Side-chain changes in an antibody Fv against a Giardia Sm protein

A phenylalanine, set on a strand near aliphatic and acidic side chains, is the landmark of the site considered here on the Sm domain-containing protein of Giardia intestinalis. The binder is an antibody Fv. All structures and effects on binding are computed estimates, presumably reasonable but never measured.

Target sequence: MLQKEHLSSLIGSRVELIFTTGDKLMGTIEATDEYENILLTDVSVDNESFDRVLLSATKVTCYKVF

Starting design: VH: EVQLVQSGAEVKKPGESLRISCKGSGYKFRIYTIEWVRQMPGKGLEWMGDINLLSDLITYSPSFQGHVTISADKSISTAYLQWSSLKASDTAMYYCARGRPTGKDDLQYWGQGTLVTVSS VL: DIVMTQTPLSLPVTPGEPASISCKSSQSLYNSDLGLQFVTWYLQKPGQSPQLLIYWASNRASGVPDRFSGSGSGTDFTLKISRVEAEDVGVYYCQNTIPGLPTFGQGTKLEIK

In silico complex, binder last:
């Protein structure tokens, strides 16, 4: 279970987000909002790279900080 | 390469049912959202709804809520748009599209469209 | 629903000249926590599927020529083409992409005169 109260404390951190499916997304947290949206930069997932991705943390089961 | 391939054109009568498909390939289908967009003849684009394949959450435009059903079969990387009872006003081109992981604000990949003609 | 209003609806242009399309929303599309303006622009060329041009008001999509640019904030947004080419003909759509309920503008038909 992701503790949403700490998402904003991770701004600037490089993370690996692990979804409920076991799939993973690597990125740097740039911003968050009160609805648990996370804006990530330098994103890597599924052999694709994205400059920025906006996603919902409600489907994230855990994360690793690098 | 990322591709979305839609099922072929349909000619139907009012009251008939229909399911059209959108098959994704070249990417991991289950971590993206598939969106459906309608374009009536000579008209603009209308967002109908989407399915988030990571969460299984389905969101409908209020204009289409209760009239269409969005679904998917992840085992064959395919999303569906379905009517239980077609109306003549459903005559349109229907597109599926895919954006960033879980996002829906930059639809980079579009299917070729499925033309549905509903006439008596 | 957030209404997206485009002007003009028809835009005849001489090749080589600039073009500008306005999109106004009925509510602000700015999220100050994320620093994003939730506006996307598409081009639909004749007989083709739509193609992405600009997302989050000003970010050019991959493969889109730098003659295309987006700007604006809040409720007022603009797509500019610095020098129109013949391949730019088609219908341009803005879209509100606030998470939850996206809506399109009516479209602006750009054509060569």
């Amino acid at each position: 279970m992701l503790q949403k109260e700490h998402l904003s404390s991770l701004i600037g951190s490089r993370v690996e987000l692990i979804f409920t499916t076991g799939d993973k997304l690597m990125g740097t947290i740039e911003a968050t909002d009160e609805y648990e949206n996370i804006l990530l930069t330098d994103v890597s997932v599924d052999n694709e790279s994205f400059d920025r991705v906006l996603l919902s943390a409600t489907k994230v089961t855990c994360y690793k900080v690098f | 390469e990322v591709q979305l391939v839609q099922s072929g054109a349909e000619v139907k009568k009012p009251g008939e049912s229909l399911r059209i498909s959108c098959k994704g390939s070249g990417y991991k289908f289950r971590i993206y959202t598939i969106e459906w967009v309608r374009q009536m003849p000579g008209k603009g684009l209308e967002w109908m709804g989407d399915i988030n394949l990571l969460s299984d959450l389905i969101t409908y435009s209020p204009s289409f809520q209760g009239h269409v059903t969005i679904s998917a079969d992840k085992s064959i990387s395919t999303a569906y748009l379905q009517w239980s009872s077609l109306k003549a006003s459903d005559t349109a081109m229907y597109y599926c599209a895919r954006g960033r992981p879980t996002g829906k604000d930059d639809l980079q990949y579009w299917g070729q469209g499925t033309l549905v003609t509903v006439s008596s | 629903d957030i209404v997206m209003t485009q002007t003009p609806l028809s835009l005849p242009v001489t090749p080589g000249e600039p073009a500008s399309i306005s999109c106004k929303s009925s509510q602000s599309l700015y999220n100050s926590d994320l620093g994003l303006q939730f506006v996307t622009w598409y081009l639909q060329k004749p007989g083709q599927s739509p193609q992405l041009l600009i997302y989050w008001a000003s970010n050019r999509a991959s493969g889109v020529p730098d003659r295309f640019s987006g700007s604006g904030s809040g409720t007022d947004f603009t797509l500019k083409i610095s020098r129109v080419e013949a391949e730019d003909v088609g219908v341009y759509y803005c879209q509100n992409t606030i998470p939850g309920l996206p809506t399109f503008g009516q479209g602006t038909k750009l054509e060569i005169k």

Binder residues carry H: or L: for the heavy or light chain, and target residues have no prefix. Numbering runs sequentially along each chain and follows no antibody scheme. Each trial is compared with the working design, the best so far.

Trial 1 changes H:Lys28 to Thr in CDR-H1, and the design ranks about the same. The lysine forms a salt bridge with Asp23 and rests against Asp46, whereas threonine hydrogen-bonds to Asp46 through both backbone and side chain. Nearby, H:Arg30 gains contact with Thr21, H:Leu54 with Lys59 and H:Pro101 with Leu25. These gains may offset the lost charge pair. Lysine stays.

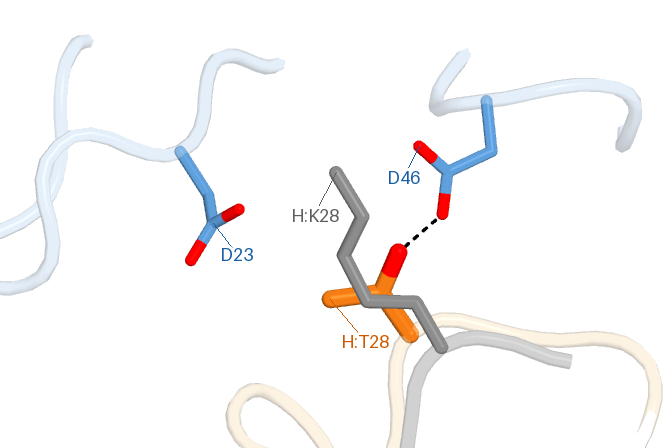
H:Lys28 to Thr beside Asp23 and Asp46, with the old side chain gray, the new one orange and target residues blue. The close-ups each come from a single predicted structure, whose polar contacts are dashed; the text counts only contacts that most of the models share.

In trial 2, L:Asn59 to Leu in CDR-L2 leaves predicted affinity essentially unchanged. Neither the amide nor its hydrophobic replacement keeps a contact with the target, and the change is not adopted.

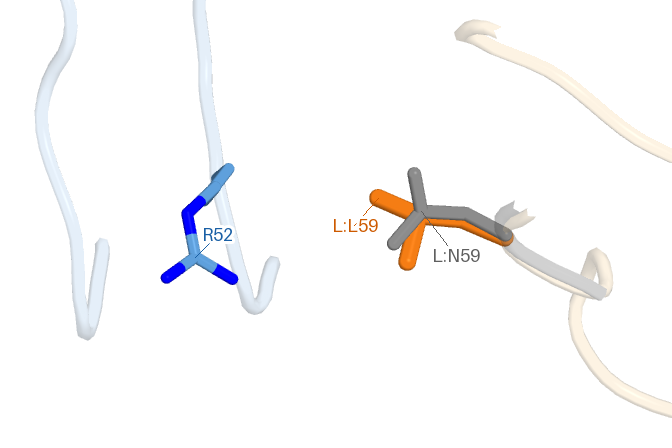
L:Asn59 to Leu, shown with Arg52.

Trial 3, H:Leu54 to His in CDR-H2, is predicted to be tolerated. Leucine lies against Phe19 and Thr21. Histidine keeps Phe19 but trades Thr21 for Lys59, and H:Thr102 also reaches Phe19. Either an aliphatic side chain or a ring seems able to cover this phenylalanine. Leucine is retained.

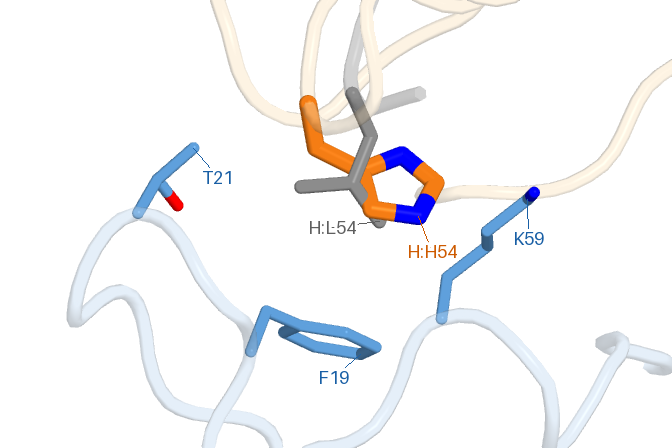
H:Leu54 to His, with Phe19, Thr21 and Lys59.

Trial 4 changes H:Ile31 to Arg in CDR-H1 and ranks level with the working design. Isoleucine sits against Asp23 and Val45. Arginine preserves the Val45 contact and forms salt bridges with Asp23 and Asp46. Its charge suits this acidic patch, but the cost of taking charged groups out of water may cancel the benefit. The change is set aside.

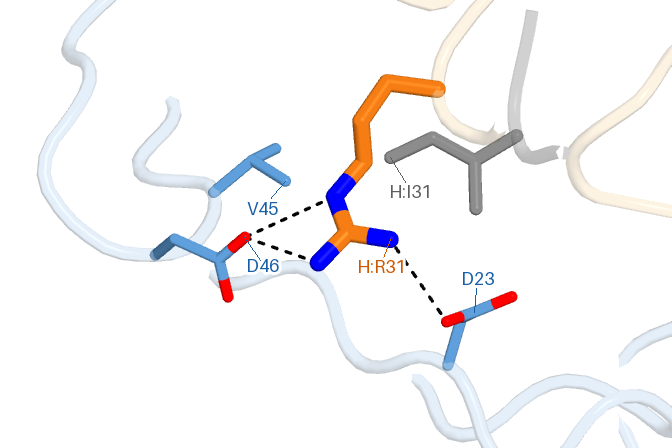
H:Ile31 to Arg, with Asp23, Val45 and Asp46.

With L:Gln37 to Glu in CDR-L1, trial 5 produces no clear shift in predicted affinity. Neither residue engages the target consistently, so the added negative charge has no evident partner there. Glutamine remains.

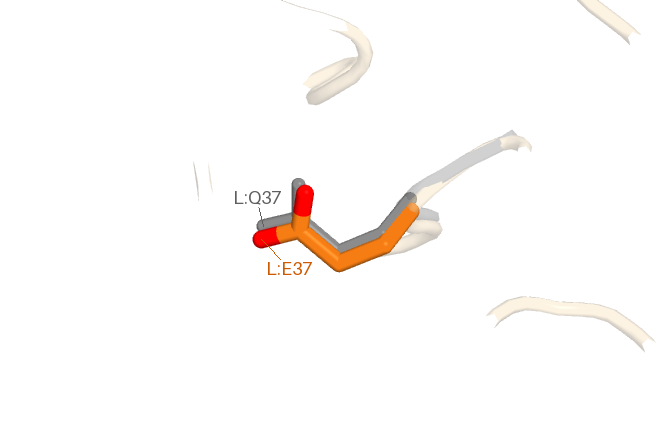
L:Gln37 to Glu, with no target residue near enough to draw.

Trial 6 changes H:Asp105 to Asn in CDR-H3, and the ranking holds steady. Aspartate only grazes Leu54, and the neutral amide has no lasting target contact. New packing appears elsewhere, of H:Arg100 on Val53, H:Thr102 on Phe19 and L:Trp56 on Leu54, without a net benefit. Aspartate is kept.

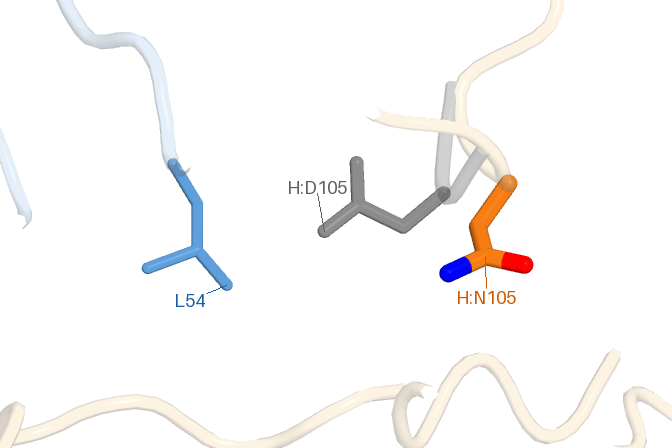
H:Asp105 to Asn, shown with Leu54.

In trial 7, H:Tyr32 to Glu in CDR-H1 is predicted to be tolerated. The tyrosine's hydrogen bond to Glu48 disappears, and glutamate finds no stable replacement. That bond therefore seems to contribute little in this pose. The working design keeps tyrosine.

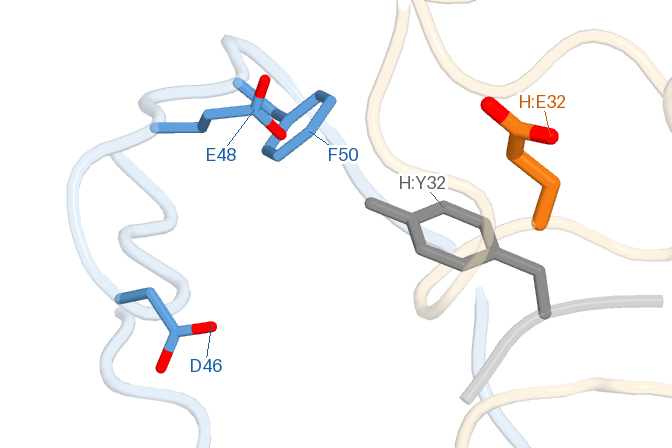
H:Tyr32 to Glu, with Asp46, Glu48 and Phe50.

Trial 8, L:Asn59 to Tyr in CDR-L2, ranks neither better nor worse. Unlike asparagine, tyrosine reaches Arg52, and aromatic rings are common partners for arginine. H:Pro101 also meets Leu25, H:Thr102 meets Phe19 and L:Trp56 meets Leu54. A broader interface is evidently not enough by itself, and asparagine stays.

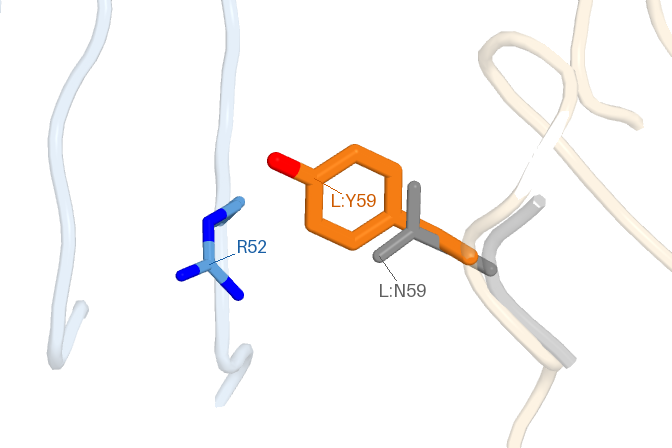
L:Asn59 to Tyr, shown with Arg52.

Trial 9 changes L:Phe38 to Met in CDR-L1, and predicted affinity decreases. The phenyl ring rests against Leu54 on a target strand, while methionine only brushes it. A broad, rigid ring probably covers this leucine better than a flexible chain does, although both are hydrophobic. A new contact between H:Thr102 and Phe19 does not compensate, and phenylalanine is retained.

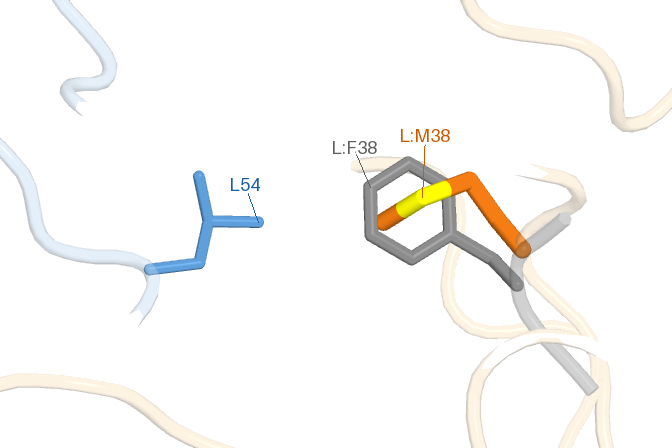
L:Phe38 to Met, shown with Leu54.

Trial 10 changes L:Pro102 to Tyr in CDR-L3, and the design ranks better. Neither residue holds a contact with the target. Elsewhere, H:Lys28 gains a salt bridge with Asp46 and L:Leu34 leaves Leu54. The effect appears indirect: replacing a constrained proline with a large aromatic residue may alter the loop or its fit against the heavy chain. The change enters the working design.

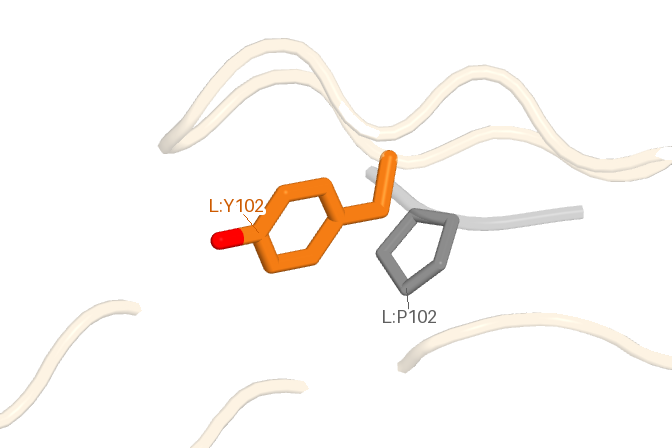
L:Pro102 to Tyr, with no target residue within drawing range.

In trial 11, H:Leu107 to Ala in CDR-H3 is predicted to be advantageous. This position has no persistent target contact before or after, but the backbone of H:Ser55 gains a hydrogen bond to Thr20. A smaller side chain may let the loops settle differently, although the contacts do not establish a mechanism. Alanine is carried forward alongside L:Tyr102.

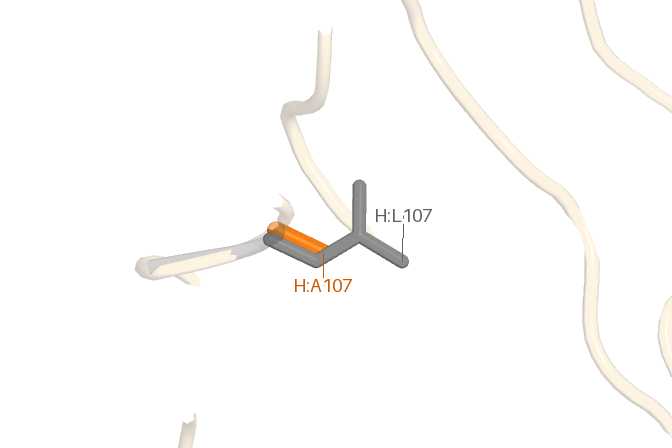
H:Leu107 to Ala, with no target residue close enough to show.

Trial 12 changes H:Pro101 to Leu in CDR-H3, with little effect on predicted affinity. In the working design, the proline now forms a backbone-to-backbone hydrogen bond with Leu54. Leucine makes only glancing contact with Val53, Leu54 and Leu55, and the bond from H:Ser55 to Thr20 is also lost. The contacts do not explain why these losses cost so little. Proline stays.

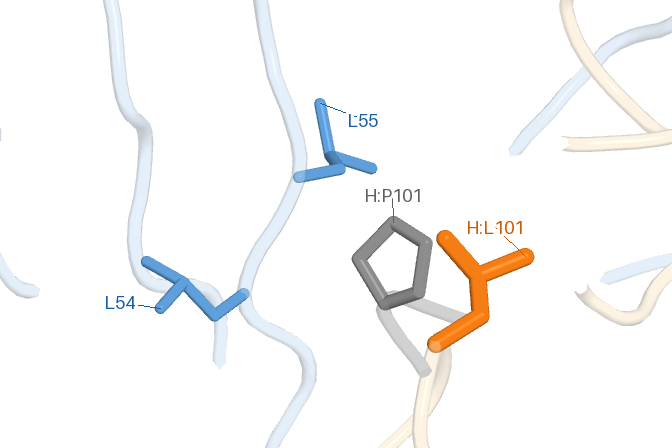
H:Pro101 to Leu, with Leu54 and Leu55.

Trial 13, H:Arg100 to Leu in CDR-H3, ranks about the same. The arginine, which meets Phe50 and the backbone of Arg52 in the starting design, no longer has a regular target partner. Leucine makes a hydrophobic contact with Phe50, while H:Ser55 loses its bond to Thr20 and L:Pro99 loses its packing against Asn37. Gain and losses may balance, and arginine remains.

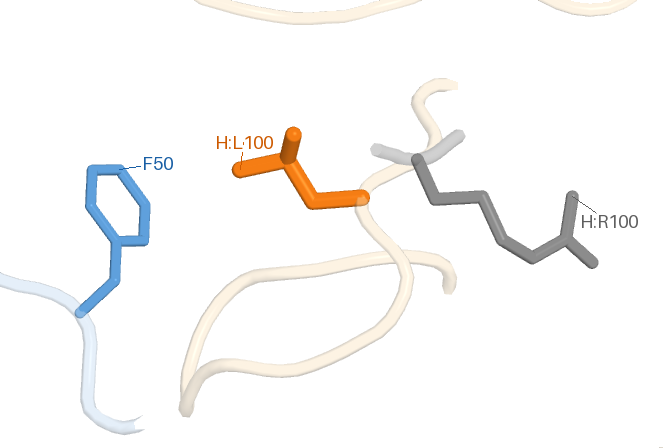
H:Arg100 to Leu, shown with Phe50.

In trial 14, L:Val39 to Ala in CDR-L1 is predicted to be tolerated. Although next to L:Phe38, this position has no sustained target contact with either side chain. The bond between H:Ser55 and Thr20 again disappears without a clear penalty, which argues against it as the sole source of the gain in trial 11. Valine is kept.

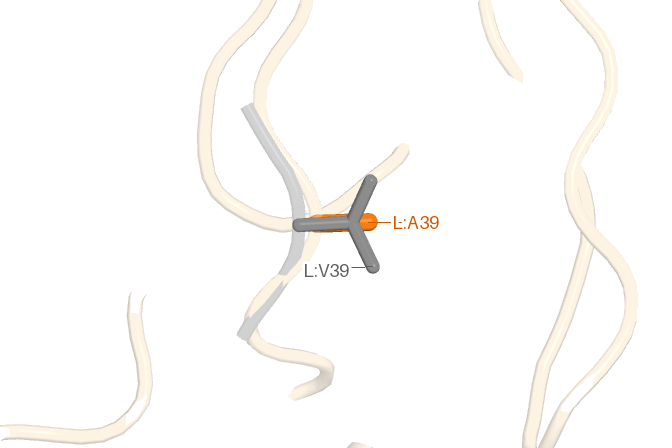
L:Val39 to Ala, with no target residue near enough to draw.

Trial 15 changes H:Asp105 to Asn in CDR-H3, and the design ranks worse. Neither residue is in steady contact with the target. H:Ser55 loses its bond to Thr20 and L:Pro99 leaves Asn37, while L:Trp56 gains contact with Arg52. The same losses carry no net penalty in trial 13, so they do not readily explain the result. Since this change is neutral in trial 6, the aspartate may matter only in the loop arrangement that follows the adopted changes. Aspartate stays.

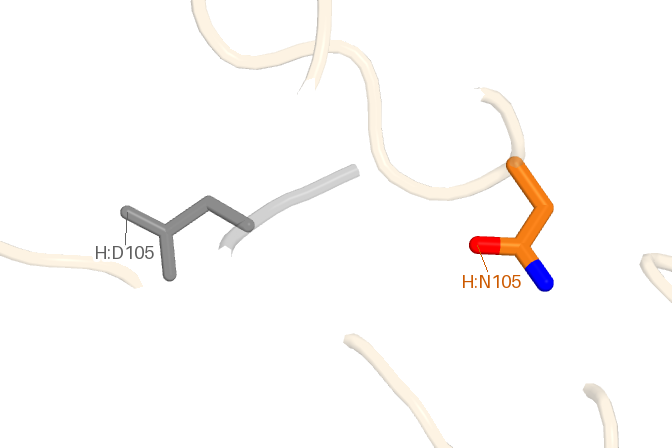
H:Asp105 to Asn, with the old binder laid onto the new pose and no target residue close enough to draw.

The best design overall combines L:Pro102 to Tyr with H:Leu107 to Ala. It ranks far better than the starting design, and its interface is predicted with confidence.

Final design: VH: EVQLVQSGAEVKKPGESLRISCKGSGYKFRIYTIEWVRQMPGKGLEWMGDINLLSDLITYSPSFQGHVTISADKSISTAYLQWSSLKASDTAMYYCARGRPTGKDDAQYWGQGTLVTVSS VL: DIVMTQTPLSLPVTPGEPASISCKSSQSLYNSDLGLQFVTWYLQKPGQSPQLLIYWASNRASGVPDRFSGSGSGTDFTLKISRVEAEDVGVYYCQNTIPGLYTFGQGTKLEIK

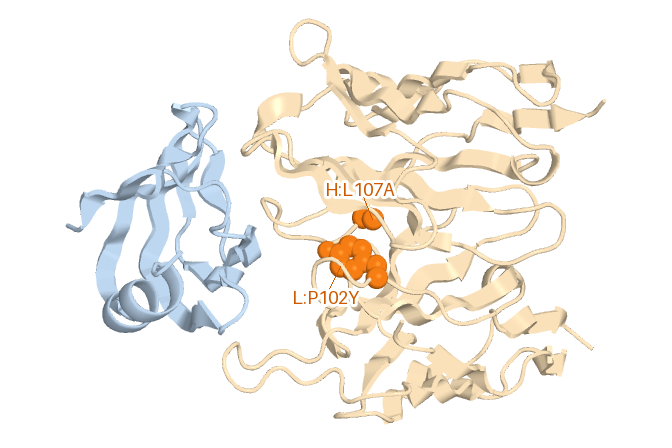
The whole final complex, with the target pale blue, the binder pale orange and the changed side chains L:Tyr102 and H:Ala107 as orange spheres.

The predictions favor a binder that covers this target's hydrophobic strand residues and places positive charge beside its acidic patch. In the final model, H:Lys28 pairs with Asp46, and H:Arg30 with Asp23 and Asp46. H:Ile31 and H:Tyr32 cover Phe50, H:Leu54 lies across Phe19, Leu25 and Val45, and H:Ser55 and H:Leu57 meet Lys59. In the light chain, polar L:Asn31 hydrogen-bonds to Asp33, L:Leu34 lies along Ala31 to Asp33, and L:Leu36 meets Leu39. The clearest preference among contacting side chains is for the aromatic ring of L:Phe38 against Leu54, whose backbone also bonds to H:Pro101. The heavy-chain contact positions that were varied are more permissive.

Away from direct contact, the predictions favor tyrosine at L:102 and a small alanine at H:107, which together account for the improvement, probably through loop shape. They argue against methionine at L:38 and, once the adopted changes are present, against replacing H:Asp105 with neutral asparagine. Simply adding salt bridges at H:31 or packing at L:59 brings no predicted gain in affinity.